The target is an AA1-like domain-containing protein from Fusarium.

Target sequence: MQFGLLFLSVLPATWAAHLYAVPQSLSLLETSAEDNGCTLPDTYRIQDFKAESKDSGKTLSGFDFVFFDQDTKLTTPCHKNASSKAITGLGGRDRFACDNDAVEFIWTDDTKKLWMMEKVCQQQDGSIPYEASGSIILNVKCARTGGCSSNSTDQKSSFTSLQPVREAPPS

Starting minibinder: MKTLREFFDEISEEEFKEFSKKLEKYLKEKLKERFKEKGYPPELQIFSFNKELRVEHPNPKNLLAVFKVIDEFREKYEKEKQ

In silico complex, binder last:
């Protein structure tokens, strides 16, 4: 096994091609500067995560946080509550849009994992071909009153995945 | 310029599976050529299912580089079908 691991943590079963690798600093990396001016963000932050739970933190009945893309400076509030409308995403897992709908997320109660997705690489014609994503596991602590928070008000994570956007732009 | 999402929306799930199989072969060949003797990045993973295609790698520059090769293949694939 030569490092081609399949990660299935938040998505349904997929299959993967196993590939051998060469150092990341080679000529492929130089083409990104010539690739229609697209530069992927590297780092995002989850700020001021707060939640409510009716079962001592096993599941969250609602939560709020601020998403901050450190590279593009995009900031948006994000929330999930009883009135939030789910968008079916990868593998049938529910996605939710943030206040800025260029940013979406998936939350998994069992693992306390938050997946963030951000539309990236806007082209000169205005189309947006890709979304970048990454995940973070939050350490959520809940009081007896049901109020919950993370052990940090500002948590950093990285984008490690790229995919075509889930919907084509409207015509 | 047609995006990959637009292309995937135009084809059937059966054609998406055919595309994915041919893409896997193309990627293995092209990435070996670009890295010459060493092959592909060891942390690179590609997931293809249900008209979704996701590339994972800890270095975001490799994500774009792989999608550039994927777009090259998609253009060739479409021209061969015409």
């Amino acid at each position: 096994m030569q490092f081609g691991l399949l990660f299935l943590s938040v998505l349904p079963a997929t299959w993967a091609a196993h590939l051998y690798a060469v150092p990341q600093s080679l000529s492929l990396l130089e083409t990104s500067a010539e690739d229609n001016g697209c530069t992927l963000p590297d780092t995002y932050r989850i700020q001021d995560f707060k939640a409510e739970s009716k079962d001592s933190g096993k599941t969250l009945s609602g939560f709020d946080f601020v998403f901050f893309d450190q590279d593009t400076k995009l900031t948006t509030p994000c929330h999930k509550n009883a009135s939030s409308k789910a968008i079916t995403g990868l593998g049938g897992r529910d996605r939710f849009a943030c206040d800025n709908d260029a940013v979406e997320f998936i939350w998994t109660d069992d693992t306390k994992k938050l997946w963030m997705m951000e539309k990236v690489c806007q082209q000169q014609d205005g189309s947006i071909p890709y979304e970048a994503s990454g995940s973070i596991i939050l350490n959520v602590k809940c009081a007896r009153t049901g109020g919950c928070s993370s052990n940090s008000t500002d948590q950093k994570s990285s984008f490690t995945s790229l995919q075509p956007v889930r919907e084509a732009p409207p015509s | 310029m047609k995006t990959l999402r637009e292309f995937f929306d135009e084809i059937s799930e059966e054609e998406f599976k055919e595309f994915s199989k041919k893409l896997e072969k193309y990627l293995k060949e092209k990435l070996k050529e670009r890295f010459k003797e060493k092959g592909y990045p060891p942390e690179l993973q590609i997931f293809s299912f249900n008209k979704e295609l996701r590339v994972e790698h800890p270095n975001p520059k490799n994500l774009l580089a792989v999608f550039k090769v994927i777009d090259e293949f998609r253009e060739k694939y479409e021209k061969e079908k015409q």

All structures and changes in binding described here are computed predictions, not laboratory measurements.

The first mutant is p.Glu6Asp/p.Leu53Tyr. Binder Glu6, in helix 1, grazes target Ala168 and Pro169, while Leu53, in strand 2, brushes target residues Leu162 to Pro164. In this variant, the predicted bond with the target is far weaker than in the starting design, which is kept. No reliable placement emerges, so the contacts offer no explanation. A bulkier tyrosine might crowd the paired strands, but neither mutation is tested alone.

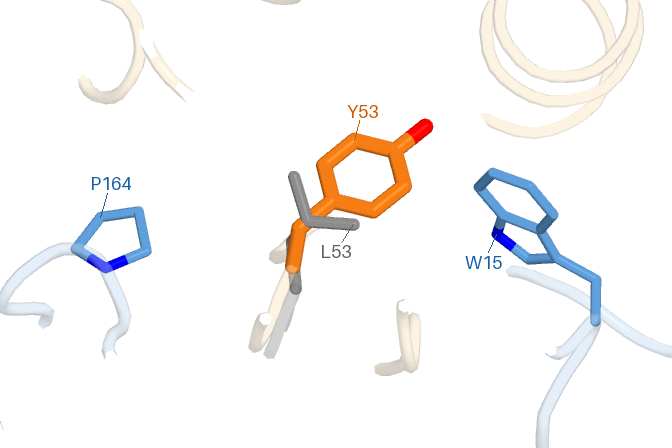
Binder p.Leu53Tyr, with the old side chain in gray, the new one in orange, and target Trp15 and Pro164 in blue. Each close-up shows one of several predicted models, with close polar atoms joined by dashes; only those that persist from model to model count as bonds in the text.

In p.Phe49Glu/p.Glu52Thr, binder Phe49 of strand 1 starts without a stable partner, and Glu52 of strand 2 rests on target Leu90. The pair yields a binder predicted to grip about as firmly, and is not kept. Thr52 only skims target Leu90 and Pro164, and Glu49 stays free. The binder shifts, gaining a hydrogen bond from Arg54 to target Ser161 and a salt bridge from Lys68 to target Asp35, while Arg5 loses its hydrogen bond to target Val165. Gains and losses may cancel.

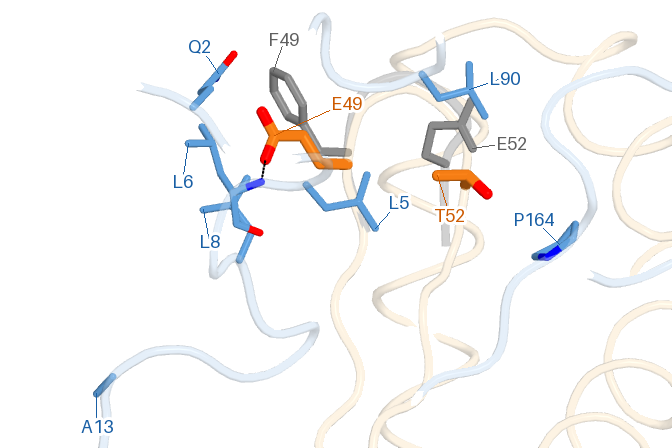
Binder p.Phe49Glu/p.Glu52Thr, with target residues including Leu90 and Pro164.

Next comes p.Leu4Thr/p.Lys61Arg. Binder Leu4, in helix 1, lies against target Pro164, whereas Lys61, in helix 3, has no lasting contact. This variant is predicted to bind worse. Thr4 still meets Pro164 and Arg61 finds no partner, but binder Arg5 slips off target Ala168. The smaller, more polar threonine may cover the proline ring less well, though either mutation could be responsible.

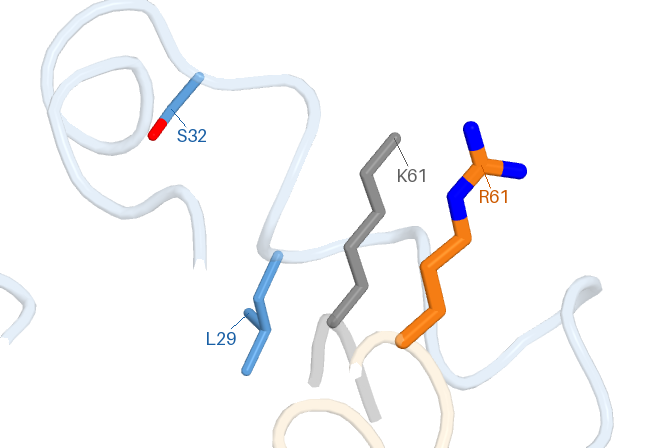
Binder p.Lys61Arg, with target Leu29 and Ser32.

Consider p.Arg5His/p.Glu56Arg. Binder Arg5 runs along the target loop from Val165 to Ala168 and hydrogen-bonds to the Val165 backbone; Glu56, in strand 2, touches target Ser161. Scoring suggests much poorer binding, and the binder cannot be placed with confidence. Histidine lacks the reach of arginine and plausibly loses the loop, but the charge reversal at position 56 may also matter.

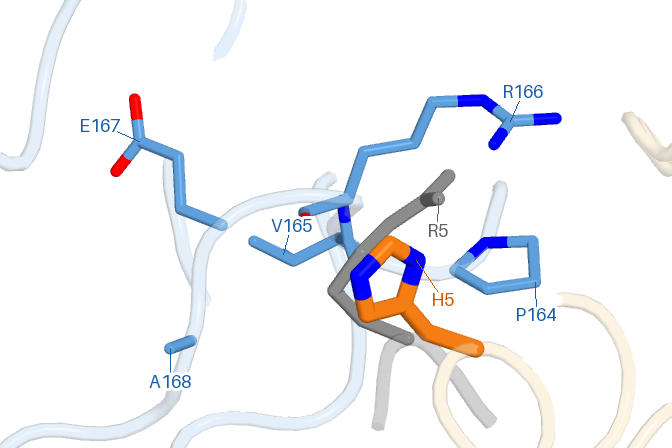
Binder p.Arg5His, with target residues Pro164 to Ala168.

The mutant p.Glu24Ala/p.Phe47Tyr/p.Arg54Ile/p.Leu63Glu spans the fold. Binder Glu24 (helix 2) grazes target Trp15, Phe47 (strand 1) meets target Thr14, and Arg54 (strand 2) lies over target Ser161 and Gln163. Leu63 (helix 3) sits against target Leu40 and Thr160 to Leu162. Here the modelled bond is far weaker than in the starting design, still the best design so far. No dependable complex results. Burying a charge at position 63 is a reasonable suspect, although it is not isolated.

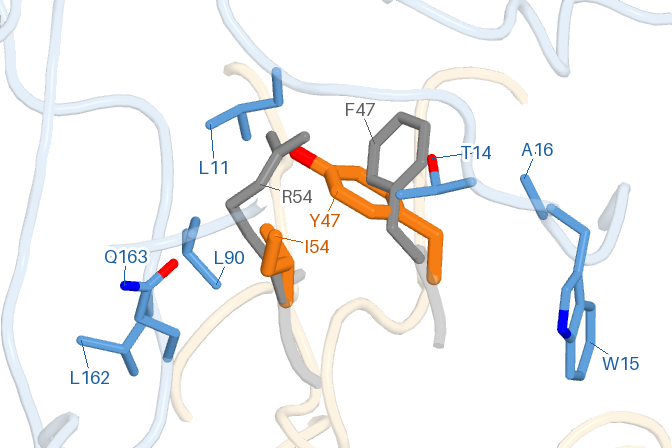
Binder p.Phe47Tyr/p.Arg54Ile laid onto the earlier design's pose, with target residues including Thr14, Leu90 and Gln163.

In p.Phe35Tyr/p.Val55Ile, binder Phe35 of helix 2 initially nestles against target Leu26 and Leu28, and Val55 of strand 2 shares a backbone hydrogen bond with target Leu162. The pair yields a binder expected to grip less firmly. Ile55 keeps the backbone bond, but Tyr35 leaves both leucines as the binder shifts. The added hydroxyl may suit that greasy patch poorly, or the larger isoleucine may alter the fit. A new hydrogen bond from binder Arg54 to target Ser161 apparently does not compensate.

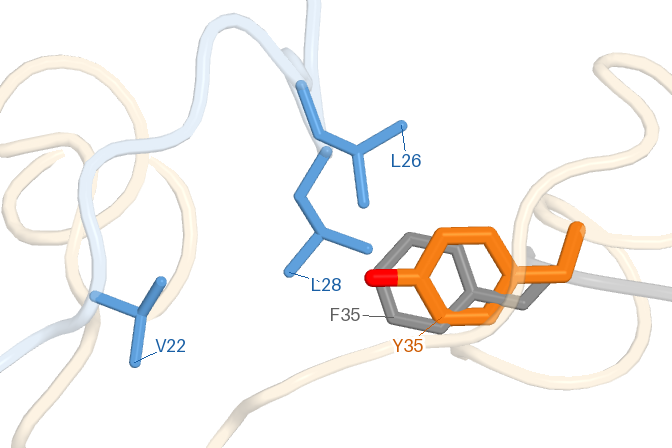
Binder p.Phe35Tyr, with target Val22, Leu26 and Leu28.

The mutation p.Phe67Ile replaces a helix 3 ring that contacts target Tyr130, Leu162, Gln163 and Pro164. The variant is predicted to bind better and becomes the best design so far. Ile67 retains these partners except Pro164. As the binder resettles, its Tyr40 reaches target Ala21 and its Leu64 leaves target Tyr130. A compact, branched hydrophobic side chain probably lets the helix seat more comfortably than the ring does.

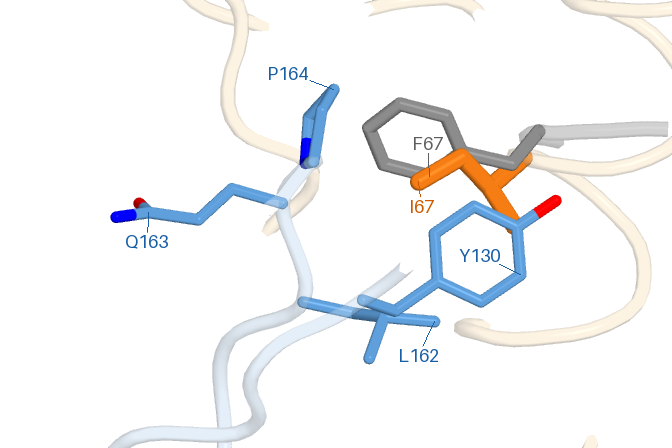
Binder p.Phe67Ile, with target Tyr130, Leu162, Gln163 and Pro164.

On that background comes p.Glu24Gln/p.Asn62Gly. Binder Glu24 now has no regular partner, and Asn62, in helix 3, touches target Val22. Scoring suggests poorer binding. Neither new residue holds the target, and binder Tyr40 loses target Ala21 and Pro23, although binder Leu64 gains target Tyr130 and Leu162. Glycine tends to destabilize helices, which might contribute.

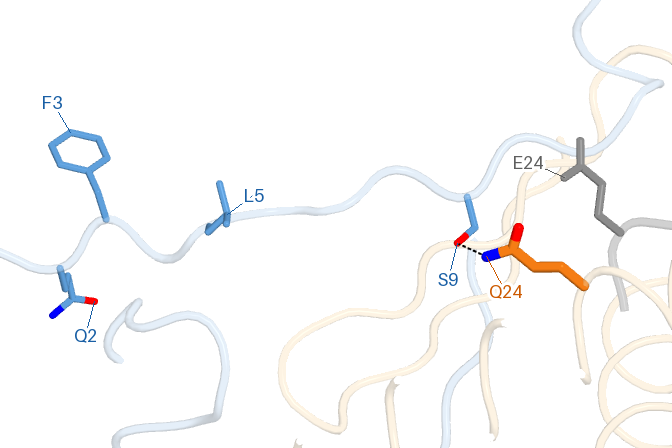
Binder p.Glu24Gln, with target Gln2, Phe3, Leu5 and Ser9.

The mutation p.Pro60Ser falls early in helix 3, where the proline leans on target Leu40 and Asp42. In this variant, the predicted bond is about as strong as in the best design so far, so proline stays. Ser60 keeps only Leu40, suggesting that the Asp42 contact adds little here.

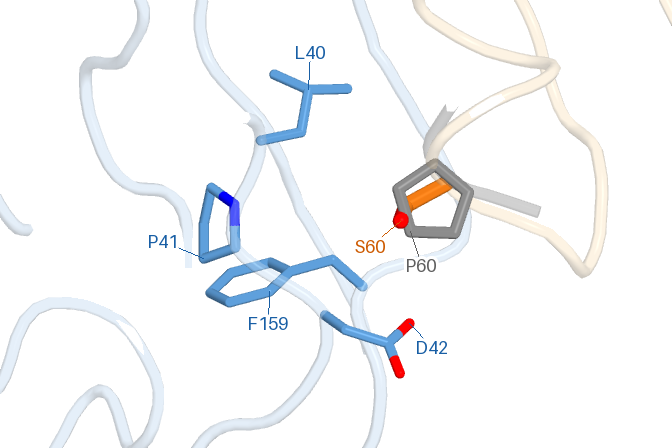
Binder p.Pro60Ser, with target Leu40, Pro41, Asp42 and Phe159.

With p.Arg34His, the change is to a helix 2 residue lying against target Leu28. It yields a binder modelled to grip about as firmly, and is not carried forward. His34 touches target Leu28 and Leu29, while binder Thr3 gains target Pro169 and binder Tyr40 loses target Pro23. This looks like an even trade.

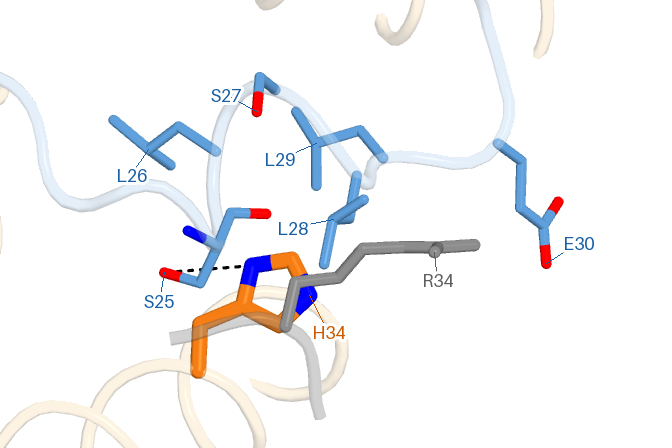
Binder p.Arg34His, with target residues Ser25 to Glu30.

In p.Phe47Met, the strand 1 ring being replaced now only brushes target Phe7. The variant is predicted to bind about as well, and is set aside. Met47 has no lasting partner, though binder Lys28 and Leu31 move onto target Tyr20 and Val22, respectively. The ring seems to contribute little in this arrangement.

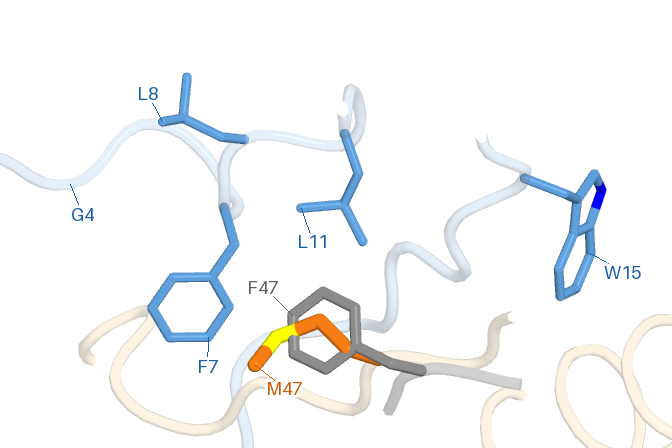
Binder p.Phe47Met, with target residues including Phe7, Leu11 and Trp15.

Now take p.Glu56Ser/p.Asp71Glu. Binder Glu56 rests on target Ser161. Asp71, in helix 3, hydrogen-bonds to target Tyr130 in the starting design but is unengaged in the best design so far. Scoring suggests better binding, and both mutations join Ile67. Ser56 hydrogen-bonds to Ser161, and Glu71 to Tyr130. Binder Thr3 also gains target Pro169, while binder Tyr40 leaves target Ala21 and Pro23. Length may be the lesson: a short serine suits a close neighbor, and glutamate spans a gap that aspartate cannot. The separate contributions are unknown.

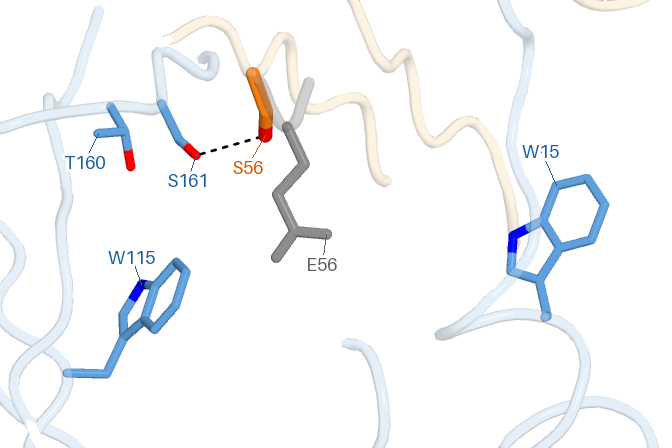
Binder p.Glu56Ser, with target Trp15, Trp115, Thr160 and Ser161.

The next mutant is p.Pro42Glu/p.Asn62Ala/p.Leu63Phe/p.Leu64Lys. Binder Pro42, in a loop, touches target Pro23, and Asn62 skims target Leu26, Ser27 and Leu29. In helix 3, Leu63 covers target Thr160 to Leu162, and Leu64 meets target Ala33, Cys38 and Leu40. In this variant, the predicted bond is stronger, and all four mutations are kept.

Glu42 and Ala62 make no persistent contact, and Phe63 covers the same stretch as the leucine. Lys64 lies along target Asp35 and Leu40 and hydrogen-bonds to the backbone of target Glu34. Binder Thr3, Phe8 and Pro60 gain target Pro129, Pro164 and Phe159, respectively, while losses include the salt bridge from binder Lys68 to target Asp35. Phenylalanine may fill its space better, and lysine offers both a greasy stem and a positive tip near acidic residues, but no single mutation can take the credit.

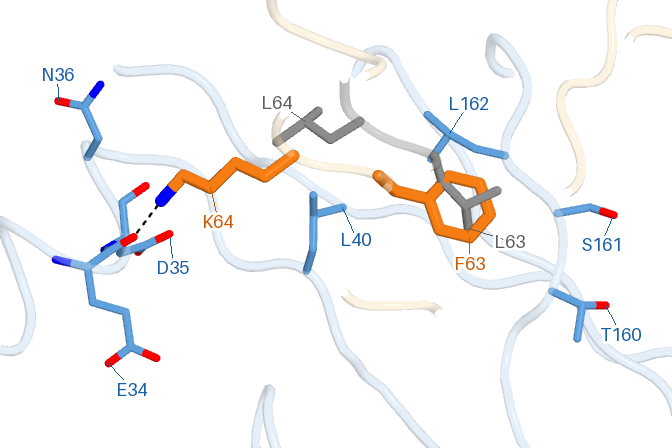
Binder p.Leu63Phe/p.Leu64Lys, with target residues including Glu34, Asp35, Leu40 and Leu162.

The mutation p.Leu4Trp enlarges the helix 1 residue resting on target Pro164. It yields a binder predicted to grip less firmly than the best design so far. Trp4 keeps Pro164 and adds packing and a hydrogen bond with target Tyr130, while binder Asp9 forms a salt bridge with target Arg166. However, binder Thr3 leaves target Pro129, and binder Arg5 loses target Glu167 and its hydrogen bond to Val165. The bulky ring may cost its neighbors more than it gains.

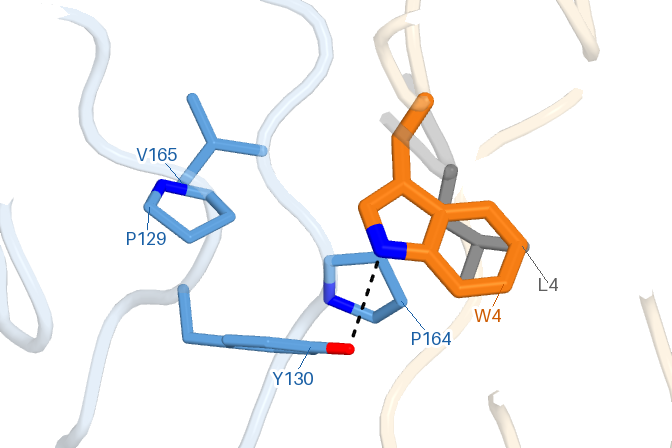
Binder p.Leu4Trp, with the old binder laid onto the new pose beside target Pro129, Tyr130, Pro164 and Val165.

The mutant p.Ser56Glu/p.Phe63Leu/p.Lys64Leu/p.Ile67Phe restores four starting residues. Beforehand, binder Ser56 and Lys64 hydrogen-bond to target Ser161 and Glu34, Phe63 covers target Thr160 to Leu162, and Ile67 contacts target Leu40, Cys121, Tyr130 and Leu162. The variant is predicted to bind worse and is dropped. Both hydrogen bonds vanish, Leu63 adds target Leu40, and Phe67 trades target Leu40 and Cys121 for Gln163 and Pro164. Binder Phe8, Pro60 and Lys61 lose target Pro164, Phe159 and Asp42, respectively. The replaced residues seem to help as a group.

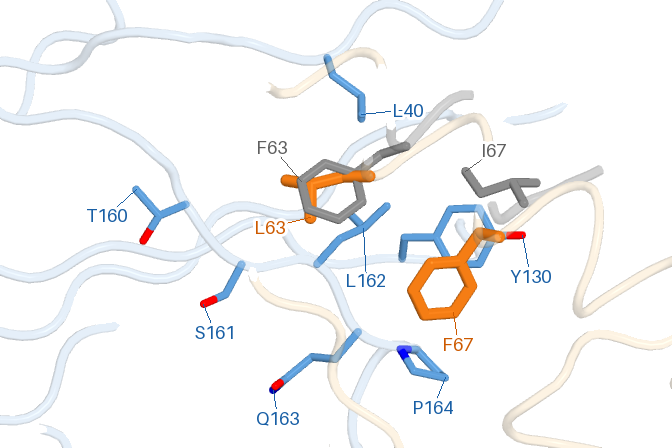
Binder p.Ile67Phe/p.Phe63Leu, with the old binder laid onto the new pose beside target residues including Leu40, Tyr130 and Leu162.

The best design overall is p.Pro42Glu/p.Glu56Ser/p.Asn62Ala/p.Leu63Phe/p.Leu64Lys/p.Phe67Ile/p.Asp71Glu. It is predicted to bind far better than the start, with a confidently modelled interface.

Final sequence: MKTLREFFDEISEEEFKEFSKKLEKYLKEKLKERFKEKGYPEELQIFSFNKELRVSHPNPKAFKAVIKVIEEFREKYEKEKQ

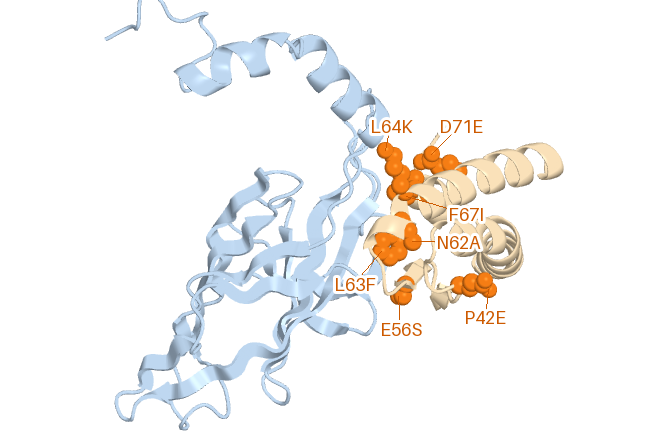
The whole final complex, with the target pale blue, the binder pale orange, and side chains that differ from the start as orange spheres.

For this target, the predictions favor a binder that pairs a strand with the target's Thr160 to Pro164 strand and flanks it with helices. Binder Val55 and His57 supply backbone hydrogen bonds to target Leu162 and Thr160, and a small polar residue at 56 suits target Ser161.

On helix 3, the clearest preference is for a compact hydrophobic residue at 67, facing target Tyr130 and Leu162. An aromatic ring at 63, lysine at 64 near target Glu34 and Asp35, and glutamate at 71 reaching target Tyr130 are favored in combinations. On helix 1, the predictions favor keeping leucine at 4 against target Pro164 and a long arginine at 5 along the following target loop.

Tryptophan at binder position 4 is best avoided. With less certainty, because each comes with other mutations, so are threonine at 4, histidine at 5, tyrosine at 35 or 53, glycine at 62 and a negative charge at 63.